# Shaping an antibody against an archaeal DsrE family protein

Target, a DsrE family protein from Archaea: MAEDVLIVLNDAPYGTEKSYNGLRLAITLQARSNSVKVFLMADSVSCGLPKQETPPGYYNIGEMLERVLAKGGRVAACGSCMKARGLTVEGLVKGIEQGSMALLSEWTEKCGKIHSF

Starting antibody Fv: VH: QVQLVQSGGEVKKPGASVKVSCKASGYGSDLKAVSWVRQAPGQGLEWMGWINADIRISKYAQKVQGRVSMTIDTHTSTANMELRSLRSDDTAVYYCAKLQYDEKHGFSEVSMDVWGQGTTVTVSS VL: DVVMTQSPLSLPVTLGQPASISCRSSQSLEDYRGITFLSWFQQRPGQSPRRLIYKASNRSSGVPDRFSGSGSGTDFTLKISRVEAEDVGVYYCMQAFRYPVTFGGGTKVEIK

Predicted complex (target, then binder):
Amino acid sequence: MAEDVLIVLNDAPYGTEKSYNGLRLAITLQARSNSVKVFLMADSVSCGLPKQETPPGYYNIGEMLERVLAKGGRVAACGSCMKARGLTVEGLVKGIEQGSMALLSEWTEKCGKIHSF
Amino acid sequence: QVQLVQSGGEVKKPGASVKVSCKASGYGSDLKAVSWVRQAPGQGLEWMGWINADIRISKYAQKVQGRVSMTIDTHTSTANMELRSLRSDDTAVYYCAKLQYDEKHGFSEVSMDVWGQGTTVTVSS
Amino acid sequence: DVVMTQSPLSLPVTLGQPASISCRSSQSLEDYRGITFLSWFQQRPGQSPRRLIYKASNRSSGVPDRFSGSGSGTDFTLKISRVEAEDVGVYYCMQAFRYPVTFGGGTKVEIK
Repeated sequence: MAEDVLIVLNDAPYGTEKSYNGLRLAITLQARSNSVKVFLMADSVSCGLPKQETPPGYYNIGEMLERVLAKGGRVAACGSCMKARGLTVEGLVKGIEQGSMALLSEWTEKCGKIHSF
Repeated sequence: QVQLVQSGGEVKKPGASVKVSCKASGYGSDLKAVSWVRQAPGQGLEWMGWINADIRISKYAQKVQGRVSMTIDTHTSTANMELRSLRSDDTAVYYCAKLQYDEKHGFSEVSMDVWGQGTTVTVSS
Repeated sequence: DVVMTQSPLSLPVTLGQPASISCRSSQSLEDYRGITFLSWFQQRPGQSPRRLIYKASNRSSGVPDRFSGSGSGTDFTLKISRVEAEDVGVYYCMQAFRYPVTFGGGTKVEIK
């Protein structure tokens, strides 16, 4: 049985390709039958906002997060990071959990591989 | 250099399904992203949808949503489009078009630089 | 849906003379980075479409330099500096800024 993979995102969507590449890795790992957990920190909490629109052919971070969730992955967003930015977990895509340093620590201990973007 | 060769024309009855294939060949024929466009007789071009096999996402035009499926088999460099529950107004030439995928910047240009020769699908009773 | 309006619908031209085709979109096709999601296609009689221009002004590989694209925002133009017999066909503009991808209605270019 493959171990869980933790992916931590830090960058806001669409300013760099970092959140895109982290989610692309998550999706690819799921296609290879791995379990994936995605933790949104700092500016990356905005990756979870609904109704994101990008031109045809461009990636869409919201859709990629929805895909991770639909394939059984877990996604959590840092609660204090959201508060600082005026966001709540209820305002994000359905299925995203409110995260904390305690949850991140738990995921860090339990996951066999960790990538930060 | 890259050529897209589509499957042959088909005549179908209403309610049937059709699968149009589109195979990339030639230099650099790695097929990652494809758009499908159709053209009814004497009419203009109508976008049907696109698929990106690298990020495993597809989008379909609302008019065909629920009746269309698009896939890419990257091992054979073959895209397939299946249209189900055919109606007479689905009579058209169906084109596949290769999208240029920029992996570094995470997008496929839906500007359709290489096109297949077209597949005529006729739906009649 | 973004509506793409071409004019004229029919364009009879004299060999060797310039031709100009207009395309207007119902909303801007420019993103926050300044990239314009407008392409031009040529469809010769009985053939599949061929891309001429992408991103409003970039000529595709193998397209003669007599073809040029210009414009920004909502107003775009395809120009042929000197029309040749092989340029007969229908020309389409296309936007790829918003779903669904939409085409103009076409401009039929024919030799007088």

The site combined helical residues, including Tyr20, Arg24, Ile27, Glu63, Met64 and Arg67, with two loops, Tyr14 to Glu17 and Thr54 to Tyr59. Initially, CDR-H2 mostly faced the helices, while CDR-H3 and the light chain surrounded the second loop.

All structures and binding effects here were computed, not measured. H: and L: mark the antibody's heavy and light chains, each numbered sequentially, and unprefixed residues belong to the target.

## The heavy-chain loops

Round 1 combined H:R56L, H:F107H and H:E109L. Predicted engagement with the target intensified, making this the working design. H:Leu56 kept a backbone hydrogen bond to Arg67 and exchanged Ala31 for Ile27, removing a positive charge that had sat near Arg67. H:His107 lay against Tyr59 instead of Gly57 and Tyr58, and H:Leu109 reached Gly57. Together, these changes apparently outweighed a lost salt bridge between H:Glu103 and Arg24.

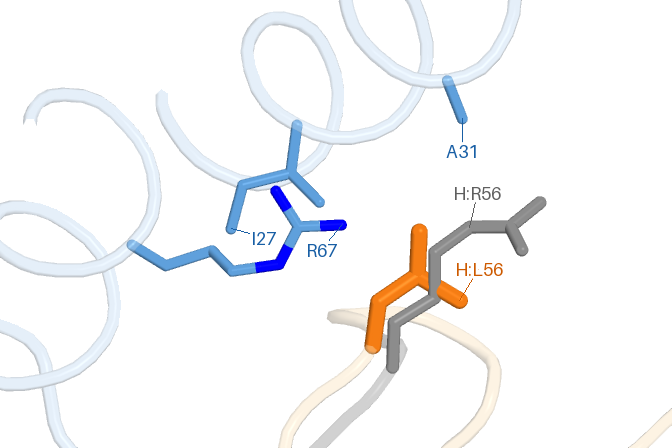
H:R56L beside Ile27, Ala31 and Arg67, with the old side chain gray, the new one orange and target residues blue. Dashes in these pictures mark polar contacts in a single prediction; the discussion ignores those that don't recur across predictions.

Round 2 brought H:D54E, H:L56R and H:V110M. Our model estimated that they boosted binding, and all were kept. H:Glu54 preserved the salt bridge to Arg24, while the longer H:Met110 reached Pro56 and Gly57, where valine had no steady contact. H:Arg56 returned beside Arg67, so that pairing of like charges was evidently tolerable.

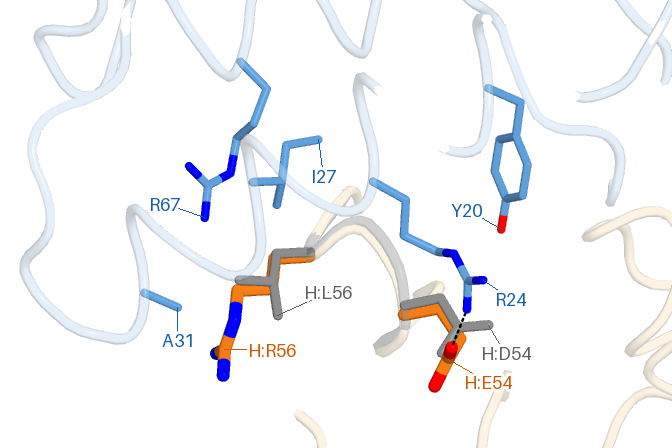
H:L56R and H:D54E with Arg24, Ile27, Ala31 and Arg67.

## The light chain's edge

Round 3 introduced L:D31G, L:Y32F and L:F97D. Predicted binding was stronger than for the working design, which this variant replaced. L:Tyr32 had made no stable contact, but phenylalanine, lacking the polar hydroxyl, nestled among Tyr14, Thr54, Pro55 and Tyr58. That seems the likeliest source of the gain, since position 31 stayed off the target and position 97 still only grazed Pro55 and Pro56.

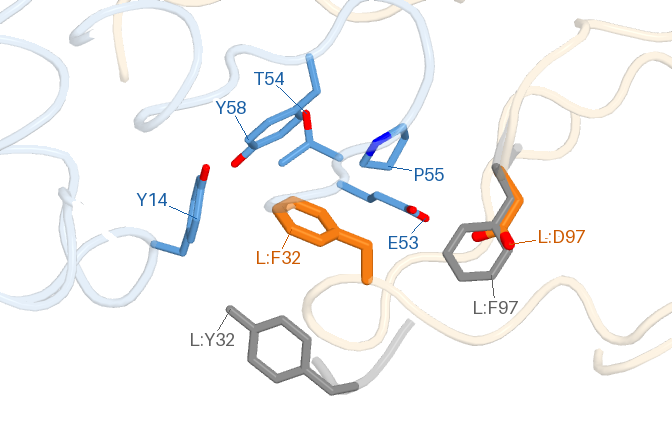
L:Y32F and L:F97D near Tyr14, Thr54, Pro55 and Tyr58, with the old binder overlaid on the new pose.

## Around Arg24 and Gly57

Round 4 tried H:W50S, H:I55F and H:R56Q. Modelled engagement faded, and the working design stayed. H:Phe55 spread across Tyr20, Arg24, Ile27 and Met64, but H:Ser50 lost the tryptophan's contact with Gly57, and H:Gln56 only brushed Arg67. Glycine leaves its backbone exposed to flat rings, so uncovering it may have cost more than phenylalanine added.

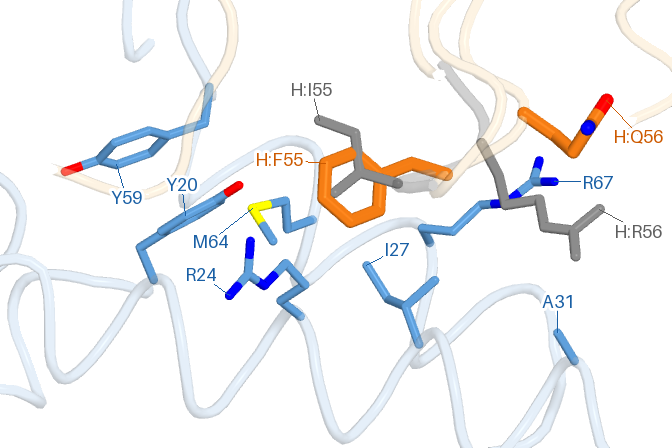
H:I55F and H:R56Q among Tyr20, Arg24, Ile27, Met64 and Arg67.

Round 5 tested H:E54D, H:S108Y and H:M110A. The model estimated diminished binding, so they were dropped. The shorter H:Asp54 lost the Arg24 salt bridge, although aspartate had formed it in earlier designs. H:Tyr108 gave up serine's hydrogen bond to the Gly57 backbone, and H:Ala110 touched Pro56 but no longer Gly57.

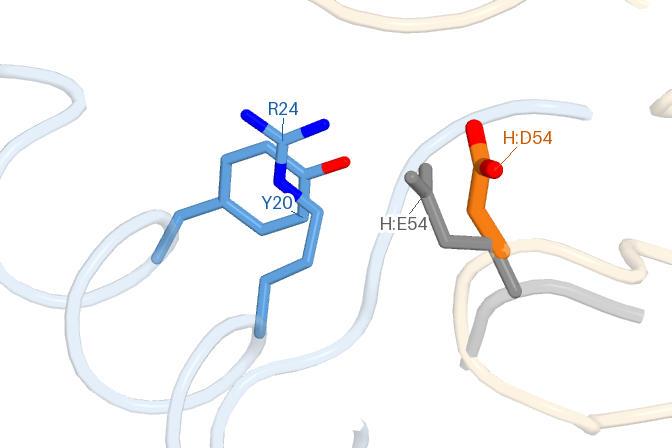
H:E54D near Tyr20 and Arg24.

Round 6 paired H:K32Y with H:Y101L. Binding was predicted to be stronger, and both entered the working design. Direct contacts did not explain this: position 32 never settled against the target, and H:Leu101 lost the tyrosine's faint touch on Arg24. The effect may have been indirect, as hydrogen bonds appeared from H:His105 to Glu17 and from L:Arg33 to the Gly15 backbone.

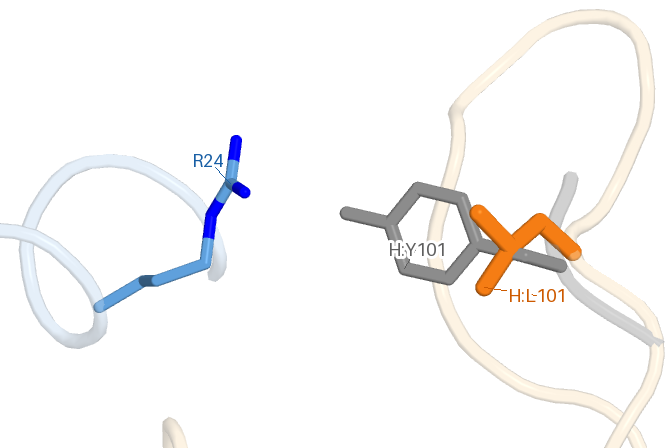
H:Y101L near Arg24.

Round 7 made H:E54Y, H:S108M and L:Y99W. Predicted engagement faded sharply, and none was kept. H:Tyr54 still leaned on Arg24 but had no charge for a salt bridge, and H:Met108 lost the hydrogen bond to Gly57. L:Trp99 met Pro56 just as tyrosine had, which points to the lost polar bonds as the likelier cause.

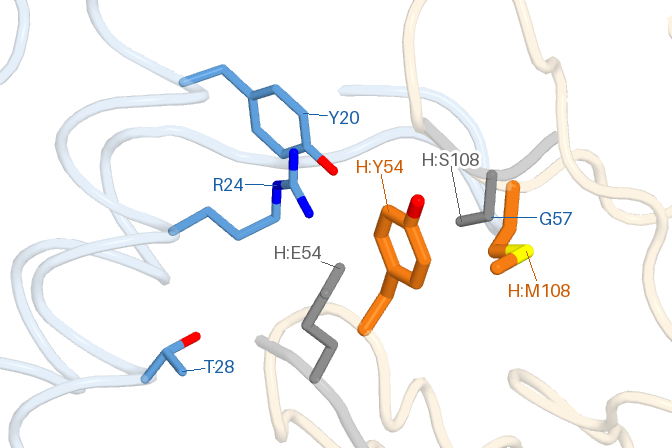
H:E54Y and H:S108M with Tyr20, Arg24, Thr28 and Gly57.

Round 8 combined H:I55K, H:R56W and H:L99F. The model estimated greatly diminished binding, so the working design stood. H:Lys55 gained a backbone hydrogen bond to Arg67 but abandoned isoleucine's contacts with Arg24, Tyr59 and Met64. H:Trp56 extended onto Arg24 and Met64, and H:Phe99 retained Gly57. H:Glu54 lost its salt bridge, perhaps disturbed by its newly charged and bulky neighbours.

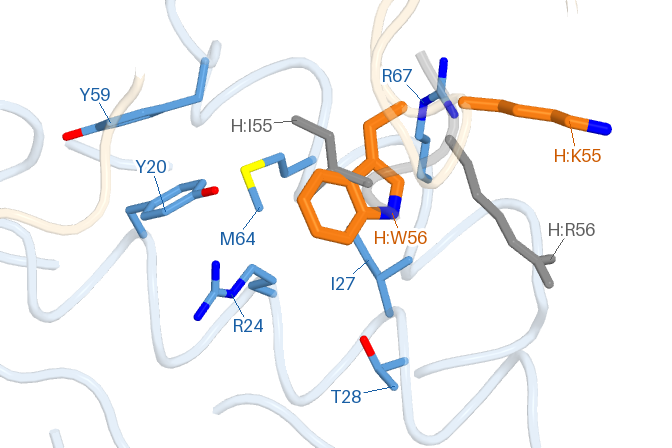
H:R56W and H:I55K among Arg24, Ile27, Tyr59, Met64 and Arg67.

## The Pro55 to Tyr59 stretch

Round 9 swapped aromatics with H:W50F and L:F37Y. Predicted binding was far weaker, and both were discarded. H:Phe50 still covered Gly57, though with a smaller ring. L:Tyr37 kept Pro55 but lost Tyr58, and L:Arg33 let go of Gly15. The added hydroxyl may have fitted poorly, though either mutation could have been responsible.

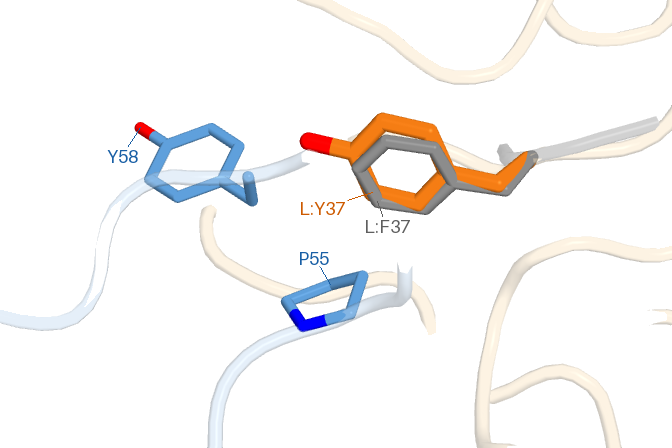
L:F37Y beside Pro55 and Tyr58.

Round 10 restored starting residues through H:H107F, H:L109E and L:F32Y. Modelled engagement fell steeply, leaving the working design unchanged. H:His107 had by then settled among Glu17, Tyr20, Tyr58 and Tyr59, whereas phenylalanine reached only Tyr59. Histidine's smaller, polar ring plausibly suited that mix of acid and tyrosines. L:Tyr32 lost Tyr14 and Thr54, while H:Glu109 still met Tyr58.

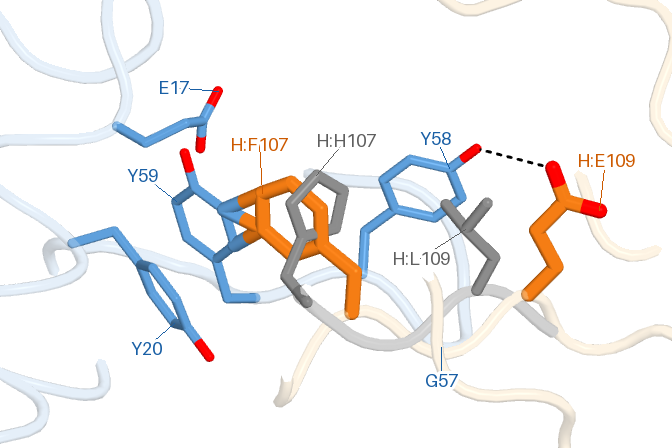
H:H107F and H:L109E with Glu17, Tyr20, Tyr58 and Tyr59.

Round 11 tried H:L99P, H:S108K and L:R98K. The model estimated much weaker binding, and the variant was set aside. It could not be placed reliably, so its contacts were unknown. Previously, H:Leu99 and H:Ser108 had both engaged Gly57, while L:Arg98 only skimmed Pro56. Proline may have distorted CDR-H3, and lysine may have been too long to replace serine.

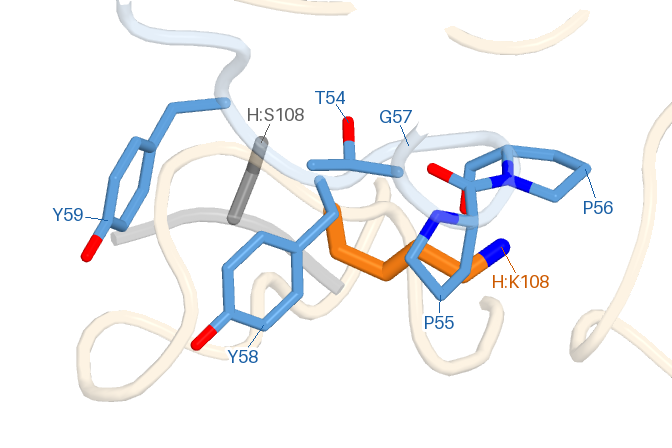
H:S108K near Pro56, Gly57 and Tyr58, with the variant overlaid on the earlier design's pose.

Round 12 introduced H:L99H, H:H107P and L:D97L. Predicted binding was far below the working design's, so none carried forward. H:His99 no longer held Gly57, and H:Pro107 kept only Tyr58 from histidine's pocket. Nearby, H:His105 parted from Glu17, suggesting a reshaped loop. L:Leu97 remained as peripheral as aspartate had been.

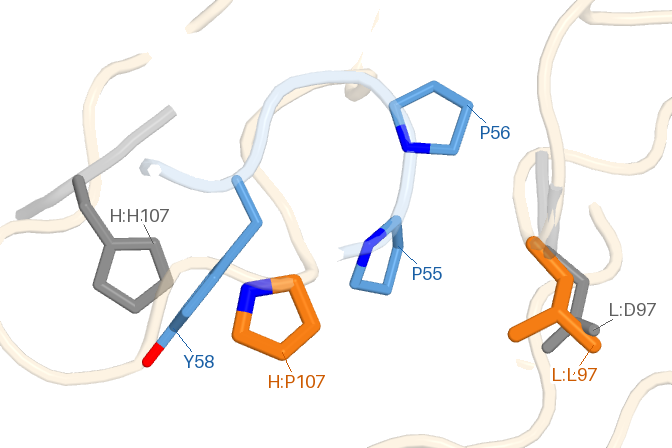
H:H107P and L:D97L near Pro55, Pro56 and Tyr58, with the old binder overlaid on the new pose.

Round 13 tested H:S108Y, H:M110V and L:R98K. Predicted engagement weakened greatly, and the variant was dropped. H:Val110 retained Pro56 and Gly57, and L:Lys98 stayed marginal, but H:Tyr108 again forfeited the Gly57 hydrogen bond. Every larger residue tried at 108 appeared in a poorer variant, suggesting that serine's small size mattered, although it was never changed alone.

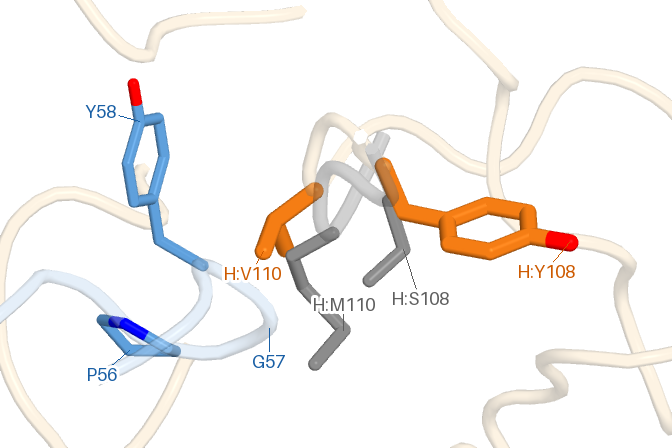
H:M110V and H:S108Y beside Pro56, Gly57 and Tyr58.

## The flanks at Arg67 and Glu17

Round 14 made H:R56Y, L:I35V and L:A96L. The model estimated a large loss of binding, so the working design remained. H:Tyr56 removed the like charge near Arg67 and Lys71, kept Ile27, and added Ala31 and a backbone hydrogen bond to Arg67. L:Val35 lost a faint Tyr58 contact, and L:Leu96 still just brushed Pro55 and Pro56. These local changes explained little, but elsewhere H:His105 left Glu17 and H:Ile55 left Tyr59.

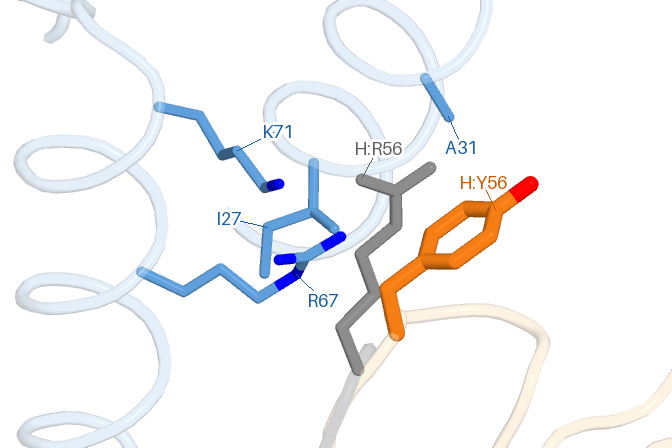
H:R56Y with Ile27, Ala31, Arg67 and Lys71.

Round 15 paired L:R33M with L:F37I. Predicted binding was far weaker, and neither was kept. L:Arg33 had formed a salt bridge with Glu17 and hydrogen bonds to Tyr58, Tyr59 and the backbone of Tyr14 and Gly15. Methionine, lacking arginine's charge and hydrogen-bond donors, made no lasting contact, which probably released a tie between the two target loops. L:Ile37 also lost Tyr58 while keeping Pro55.

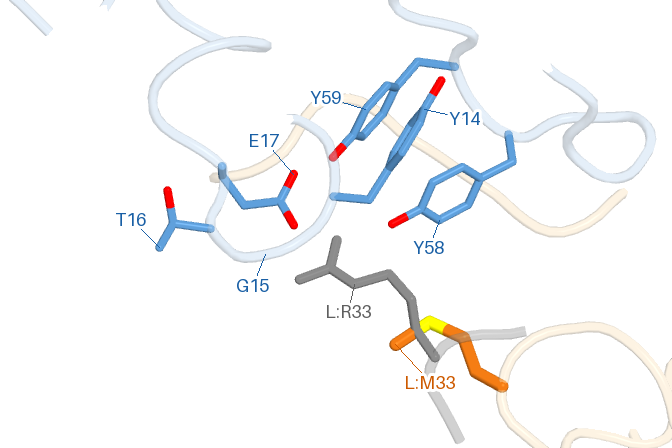
L:R33M beside Tyr14, Gly15, Glu17, Tyr58 and Tyr59.

## What the target wants

The best design overall came from round 6, with a confidently modelled interface and far stronger predicted binding than the start. It carried H:K32Y, H:D54E, H:Y101L, H:F107H, H:E109L, H:V110M, L:D31G, L:Y32F and L:F97D.

Its sequence: VH: QVQLVQSGGEVKKPGASVKVSCKASGYGSDLYAVSWVRQAPGQGLEWMGWINAEIRISKYAQKVQGRVSMTIDTHTSTANMELRSLRSDDTAVYYCAKLQLDEKHGHSLMSMDVWGQGTTVTVSS VL: DVVMTQSPLSLPVTLGQPASISCRSSQSLEGFRGITFLSWFQQRPGQSPRRLIYKASNRSSGVPDRFSGSGSGTDFTLKISRVEAEDVGVYYCMQADRYPVTFGGGTKVEIK

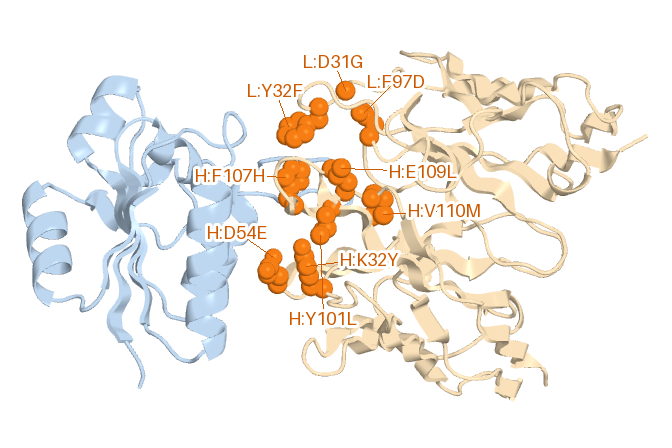
The whole final complex, with the target pale blue, the binder pale orange and side chains that differ from the start as orange spheres.

Because mutations always came in groups, preferences at single positions are inferences. The predictions favor nonpolar cover for the Pro55 to Tyr58 stretch: phenylalanines at L:32 and L:37, L:Tyr99 and L:Val101 against Pro56, and H:Trp50, H:Leu99 and H:Met110 over Gly57. A small hydrogen-bonding serine at H:108 suits that glycine's backbone.

Around Glu17, they favor polar partners: L:Arg33 linking both target loops, H:His105 bonding to the acid, and H:His107 among the tyrosines. On the helices, they favor an acid at H:54 for Arg24, hydrophobic H:Ile55 against Met64, and H:Lys59 opposite Glu63. Both arginine and leucine were tolerated at H:56.

The predictions argue against enlarging H:108, putting proline at H:99 or H:107, adding hydroxyls at L:32 or L:37, and removing the charge at H:54 or L:33. Aromatics at H:55 or H:56 touched more of the helices, but never appeared in a variant predicted to bind better.